Scientist: The target is the cellobiose-specific IIA component of a Lactobacillaceae PTS system: MDEKQLQKAMNLIAYAGNSRSQSVIAMNLAEEGEIEKARQQLEAAKKELHQAHNIQTAWMSAEMNGENVEKSLLLIHSQDHFMAADIMLTVAEKYINLNQQLKKLEEHD

The starting antibody Fv, with its heavy (H:) and light (L:) chains each numbered sequentially, is: VH: EVQLVQSGAEVKKPGSSVKVSCKASGYIFSIYLISWVRQAPGQGLEWMGVILPIYDTTNYAQKFQGRVTITADESTSTAYMELSSLRSEDTAVYYCARLDGLSGTFFAYWGQGTLVTVSS VL: NFMLTQPHSVSESPGKTVTISCTRSSGDGNFIGLQWYQQRPGSAPTTVIYEYYKRPSGVPDRFSGSIDSSSNSASLTISGLKTEDEADYYCQSFEPGIGGMVFGGGTKLTVL

Folding the sequences together gives this model.
């Protein structure tokens, strides 16, 4: 693993971890009734996850073109961060939708 | 229990080099990132670089590129930071710190610090 | 050039609440990871907040973290202020451009 590969792995972990944290912040905003702010925060989480995905896609493309892509424990571990962020994004979206439905019910009292 | 124990204080002359050690215990040394961070007297924290011991792979802050060398000895669970061409501005407390292996951005455990004084 | 800006010092009375800010100098993008460290004189830093809002075991719940995306800033809030909270506080984030860590300049908290 050279320095450039270490930087990419650290970047992947950082983007994915940040996306996961932003999804939790979005759910907290939805609990407070701030539905529009929650969706803005969720869009930020999606953009961060897309950055992590771009790194992953670049590795897949290099391997498909016959390039030697060094596999490492750090690189394999970074996929756990990516998957956790992807799942949390889905949960956060559904959570925001639920809180929006609750707010609509309050409007029909 | 995770522990990082650093070597003792040093007094150095300008133009020389210093090598600080950081002995780790309580975890699997080779698979966790170790960073070095310094703090000049009365100043803030400054990141110097990081090593992943299992691959002996480093990444250095631009300010220190060319002067700093971070190494690791897996057989003794010890990381080292060597700073060359010392100047008086390099007088500082030098810390090793282990990053949390899950996030890569969080300094979970810190060594006690090593004072390096550069004077003539 | 990416920088994290903190006030040089803040002060407040015991029992009151203090807030320490951390602002990104570049207007583009979000924080990537945000941590807060406490450092008492002669000691190594210790973590009081990681990942924006999480507290390590042993850190009192009167320490809390928050973020304000609209002002590109983060905050450490200490309620029920105690004299033992007098220390230097640093924010820290990750910078993908350099593949490394960036610390704020530090804030000296005085408890009067």
């Amino acid at each position: 693993m050279d320095e450039k590969q270490l930087q990419k792995a650290m970047n992947l972990i950082a983007y994915a971890g940040n996306s996961r944290s932003q999804s939790v912040i979005a759910m907290n905003l939805a609990e407070e009734g701030e539905i529009e702010k929650a969706r803005q925060q969720l869009e930020a989480a999606k953009k961060e996850l897309h950055q992590a995905h771009n790194i992953q896609t670049a590795w897949m493309s290099a391997e498909m073109n016959g390039e030697n892509v060094e596999k490492s424990l750090l690189l394999i571990h970074s996929q756990d961060h990516f998957m956790a962020a992807d799942i949390m994004l889905t949960v956060a979206e559904k959570y925001i939708n639920l809180n929006q439905q609750l707010k609509k019910l309050e409007e029909h009292d | 229990e995770v522990q990082l124990v650093q070597s003792g204080a040093e007094v150095k002359k300008p133009g020389s080099s210093v090598k600080v050690s950081c002995k780790a215990s309580g975890y699997i040394f080779s698979i966790y990132l170790i960073s070095w961070v310094r703090q000049a007297p009365g100043q803030g924290l400054e990141w110097m670089g990081v090593i992943l011991p299992i691959y002996d792979t480093t990444n250095y802050a631009q300010k220190f590129q060319g002067r700093v060398t971070i190494t690791a000895d897996e057989s003794t669970s010890t990381a080292y930071m060597e700073l060359s061409s010392l100047r008086s501005e390099d007088t500082a407390v030098y810390y090793c710190a282990r990053l949390d292996g899950l996030s890569g951005t969080f300094f979970a455990y810190w060594g006690q610090g090593t004072l390096v004084t550069v004077s003539s | 050039n990416f920088m994290l800006t903190q006030p040089h010092s803040v002060s407040e009375s015991p029992g009151k609440t203090v807030t320490i800010s951390c602002t990104r100098s570049s207007g583009d993008g979000n924080f990537i990871g945000l941590q807060w460290y406490q450092q008492r004189p002669g000691s190594a830093p210790t973590t009081v907040i990681y990942e924006y809002y999480k507290r390590p075991s042993g850190v009192p719940d009167r320490f809390s973290g928050s973020i304000d995306s609209s002002s590109n800033s983060a905050s450490l809030t200490i309620s029920g202020l105690k004299t033992e909270d007098e220390a230097d506080y640093y924010c820290q984030s990750f910078e993908p451009g350099i593949g490394g860590m960036v610390f704020g300049g530090g804030t000296k908290l005085t408890v009067l």

Colleague: Every structure and binding outcome here comes from a model, not a measurement.

Scientist: Does asparagine in place of L:Ile32 hurt or help binding?

Colleague: It is predicted to hurt, so the starting design remains the incumbent. This CDR-L1 isoleucine rests against the target's Ala14, Tyr15 and Asn18. A polar amide may cover that patch poorly, but the variant has no reliable modelled placement to confirm this.

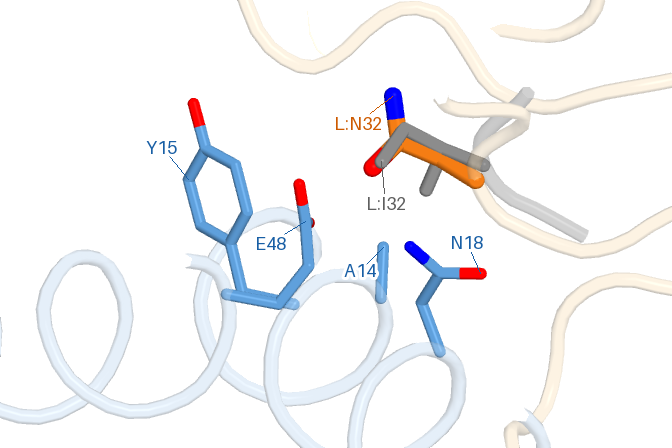
Asparagine in place of L:Ile32 near Ala14, Tyr15 and Asn18, with the old side chain gray, the new orange and target residues blue. Dashes in these pictures mark polar contacts in a single prediction; the text goes by what most predictions agree on, which may be fewer bonds.

Scientist: Good or bad for binding: tyrosine in place of L:Glu51?

Colleague: Neither, by prediction, and the incumbent stays. The CDR-L2 glutamate only grazes target Ser21. Tyrosine lies against target Gly17, apparently to little benefit.

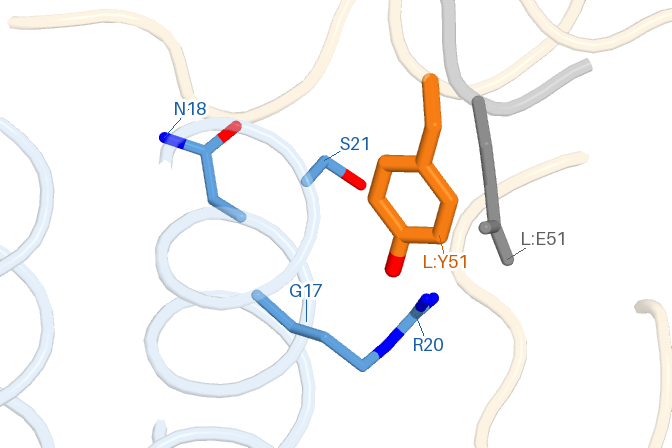
Tyrosine in place of L:Glu51, with target Gly17, Asn18, Arg20 and Ser21.

Scientist: What's the likely effect of tyrosine in place of L:Phe94?

Colleague: A predicted gain in binding, making this the incumbent. The CDR-L3 ring still sits against target Met10, Asn11 and Ala14, and now hydrogen-bonds to Asn11. Target Gln7 also trades its contact with H:Asn59 for bonds to the backbone of L:Pro96 and L:Gly97. The hydroxyl probably adds a polar anchor without sacrificing packing.

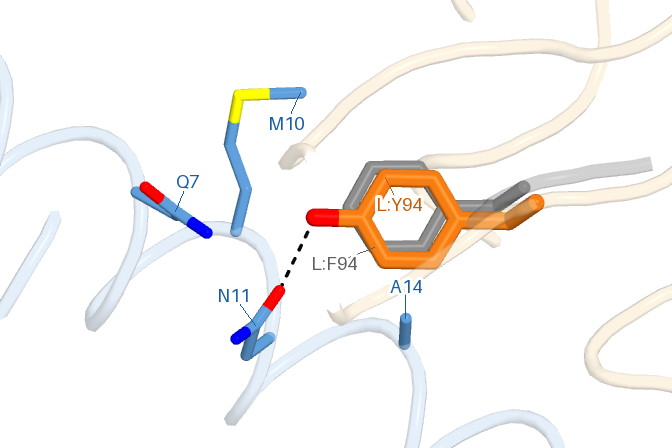
Tyrosine in place of L:Phe94, with target Gln7, Met10, Asn11 and Ala14.

Scientist: What happens to affinity with serine in place of L:Glu51?

Colleague: Predicted affinity holds steady, so glutamate stays. Both side chains merely brush target Ser21, leaving little to lose.

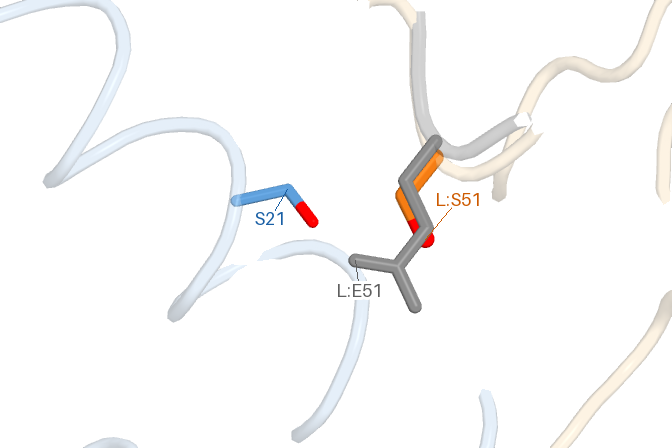
Serine in place of L:Glu51, with target Ser21.

Scientist: Would you keep or drop aspartate in place of L:Glu51?

Colleague: Either way, computed binding doesn't shift, and the incumbent stands. The shorter acid has the same marginal contact with target Ser21.

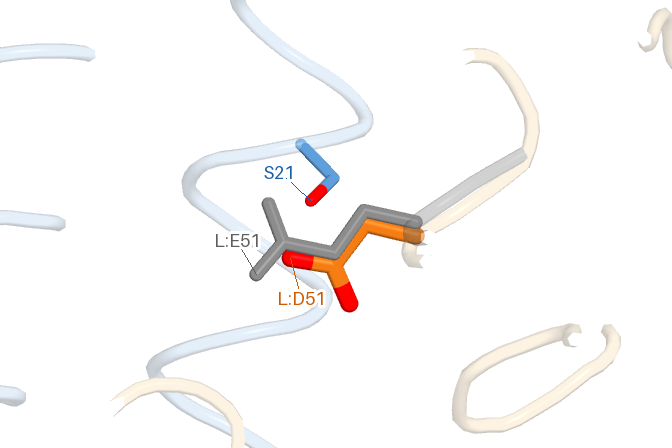
Aspartate in place of L:Glu51, with target Ser21.

Scientist: Summarise the binding consequence of glutamine in place of L:Glu51.

Colleague: Unaltered binding is expected, so it isn't adopted. Glutamine also just skims target Ser21, suggesting that charge here matters little in this incumbent.

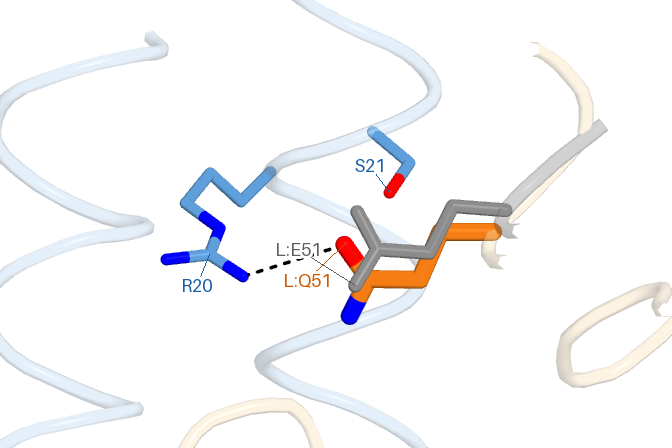
Glutamine in place of L:Glu51, with target Arg20 and Ser21.

Scientist: Does asparagine in place of L:Tyr52 hurt or help?

Colleague: Neither, in the model, and tyrosine stays. This CDR-L2 residue hydrogen-bonds to target Asn18 and Gln22 while leaning on Asn18, Ser21 and Ile25. Asparagine gives up that packing but bonds to Asn18 and Ser21, and the L:Glu51 backbone also bonds to Ser21. The new bonds may offset the losses, which include the L:Gly97 bond to target Gln7.

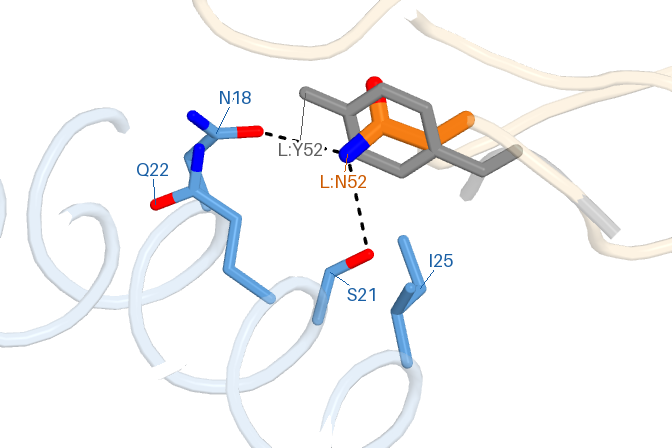
Asparagine in place of L:Tyr52, with target Asn18, Ser21, Gln22 and Ile25.

Scientist: This round pairs leucine in place of L:Tyr94 with leucine in place of L:Ile98. Good or bad?

Colleague: Very bad for predicted binding, so both are discarded. In the incumbent, tyrosine supplies packing and a bond to target Asn11, while its CDR-L3 neighbour L:Ile98 hardly reaches target Gln7. Losing tyrosine seems the likelier cause, but the replacements come together and the variant cannot be placed with confidence.

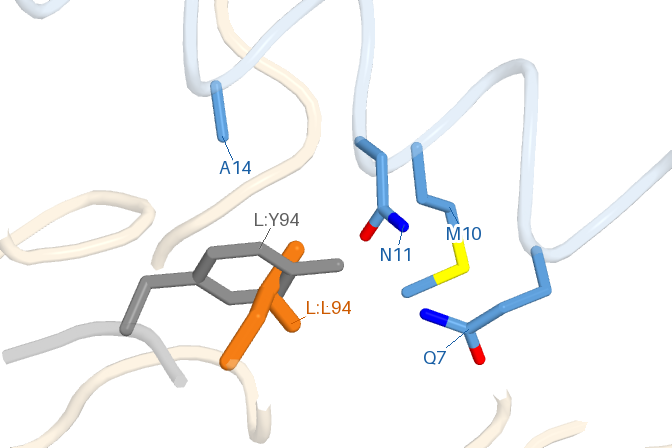
Leucine in place of L:Tyr94, with target Gln7, Met10, Asn11 and Ala14.

Scientist: What's the likely effect of leucine in place of H:Thr57?

Colleague: No real change in modelled binding, so threonine remains. In CDR-H2, it bonds to the backbone of target Met1 and touches Met1, Asp2 and Leu6. Leucine keeps only the packing against Met1 and Leu6, where its greasier side chain may compensate for the missing bond.

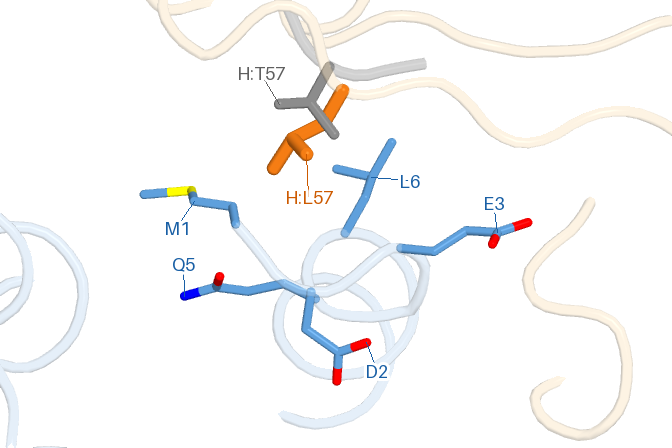
Leucine in place of H:Thr57, with target Met1, Asp2 and Leu6.

Scientist: What happens to affinity with leucine in place of L:Gly33?

Colleague: Predicted affinity rises, and this becomes the incumbent. The CDR-L1 glycine offers only a backbone hydrogen bond to target Asn18. Leucine preserves it and nestles against target Gly17 and Asn18, plausibly filling space where Gly17 leaves the helix without a side chain. L:Glu51 also gains a salt bridge to target Arg20.

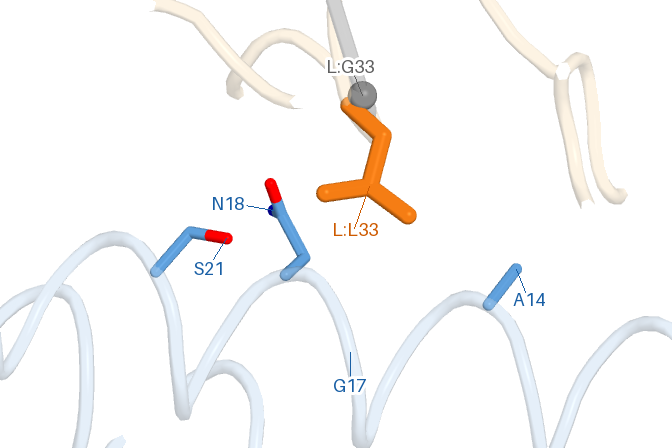
Leucine in place of L:Gly33, with target Ala14, Gly17, Asn18 and Ser21.

Scientist: Would you keep or drop glutamate in place of H:Leu102?

Colleague: Either way, expected binding is about the same, so the incumbent holds. The CDR-H3 leucine lightly touches target Ile13 and His77. Glutamate bonds to target His77 and His81, but through its backbone, so the acid itself may add little.

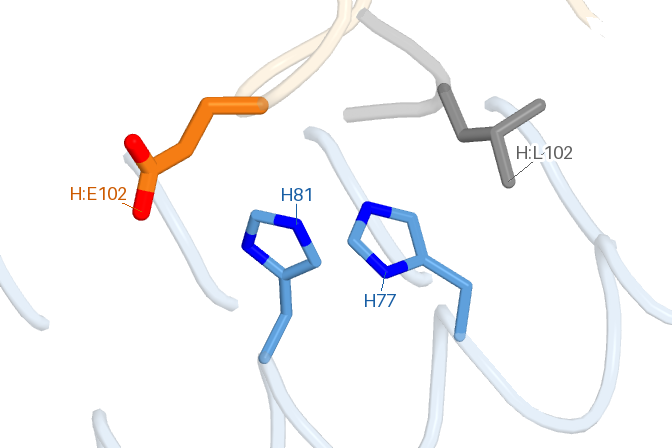
Glutamate in place of H:Leu102, with target His77 and His81 and the old binder overlaid on the new pose.

Scientist: Summarise the consequence of methionine in place of L:Pro96.

Colleague: Reduced binding is predicted, so proline stays. Methionine retains packing against target Asn11 and Tyr15 and adds Ala14, but this position's backbone bonds to target Gln7 and Asn11 disappear. Elsewhere, new hydrogen bonds accompany lost heavy-chain packing. Proline's rigidity may hold CDR-L3 in a shape that suits the helix.

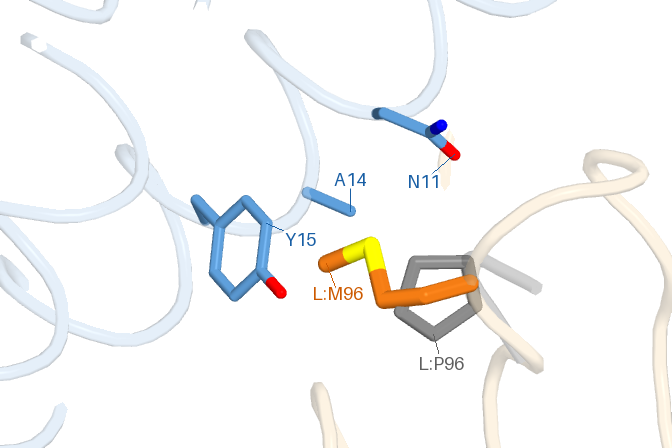
Methionine in place of L:Pro96, with target Asn11, Ala14 and Tyr15.

Scientist: This round combines glutamine in place of H:Gly101 with methionine in place of L:Tyr53. Does that hurt or help?

Colleague: It is predicted to help, and both join the incumbent. In CDR-H3, glycine makes no lasting contact, whereas glutamine grazes target Ile13, Leu74 and His81. In CDR-L2, methionine keeps tyrosine's contact with target Ile25 but loses Val24. Meanwhile H:Phe106 gains packing against target Met10 and Ile13, and the H:Leu102 backbone bonds to His77. A better-seated CDR-H3 could explain the gain, though neither replacement can be credited alone.

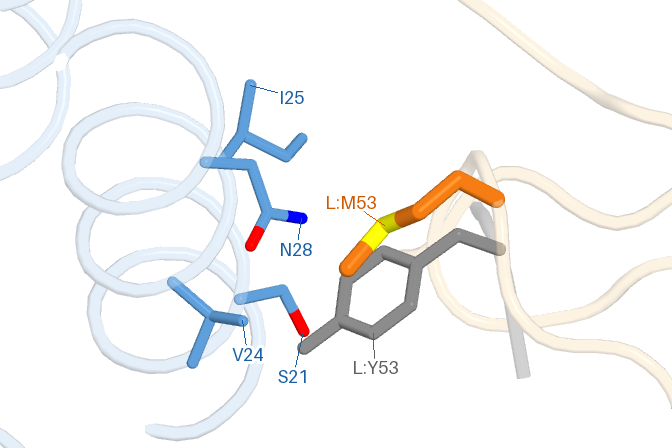
Methionine in place of L:Tyr53, with target Ser21, Val24, Ile25 and Asn28.

Scientist: Good or bad: asparagine in place of L:Tyr94, with alanine in place of L:Gly99?

Colleague: Very bad for computed binding, so neither is kept. Asparagine lacks the ring that covers target Met10, Asn11 and Ala14. The glycine scarcely meets target Gln7 and Met10, but an added methyl could strain CDR-L3. With no trustworthy structure for the variant, either explanation remains possible.

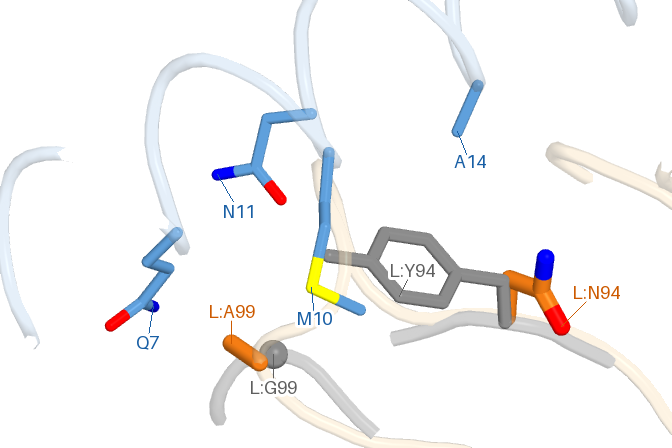
Asparagine in place of L:Tyr94 and alanine in place of L:Gly99, overlaid on the earlier pose beside target Gln7, Met10, Asn11 and Ala14.

Scientist: Which design is best overall?

Colleague: The one carrying L:Tyr94, L:Leu33, L:Met53 and H:Gln101. Its predicted binding is far better than the starting design's, with moderate confidence in the interface. Its sequence is: VH: EVQLVQSGAEVKKPGSSVKVSCKASGYIFSIYLISWVRQAPGQGLEWMGVILPIYDTTNYAQKFQGRVTITADESTSTAYMELSSLRSEDTAVYYCARLDQLSGTFFAYWGQGTLVTVSS VL: NFMLTQPHSVSESPGKTVTISCTRSSGDGNFILLQWYQQRPGSAPTTVIYEYMKRPSGVPDRFSGSIDSSSNSASLTISGLKTEDEADYYCQSYEPGIGGMVFGGGTKLTVL

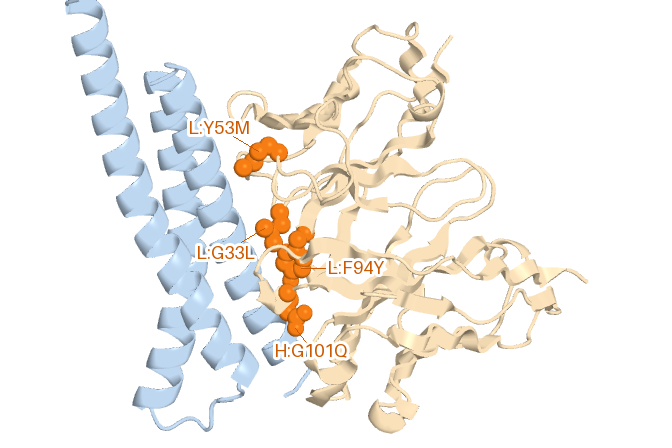
The final complex, with the target pale blue, the binder pale orange and the changed side chains as orange spheres.

Scientist: What does this target want from a binder?

Colleague: The predictions favor covering its helical face around Met10, Ala14 and Gly17 with nonpolar surface while hydrogen-bonding to its Gln7, Asn11 and Asn18. That means a hydroxyl-bearing ring at L:Tyr94, aliphatic side chains at L:Ile32 and L:Leu33, and rigid L:Pro96 presenting its backbone. They also favor H:Gln101 and L:Met53 as a pair, with aromatic H:Phe106 against the helix.

The replacements at L:Tyr52, H:Thr57, H:Leu102 and L:Glu51 make little predicted difference, though those at L:Glu51 all precede its salt bridge. The predictions argue against asparagine in place of L:Ile32, methionine in place of L:Pro96, and paired CDR-L3 replacements that remove the ring of L:Tyr94.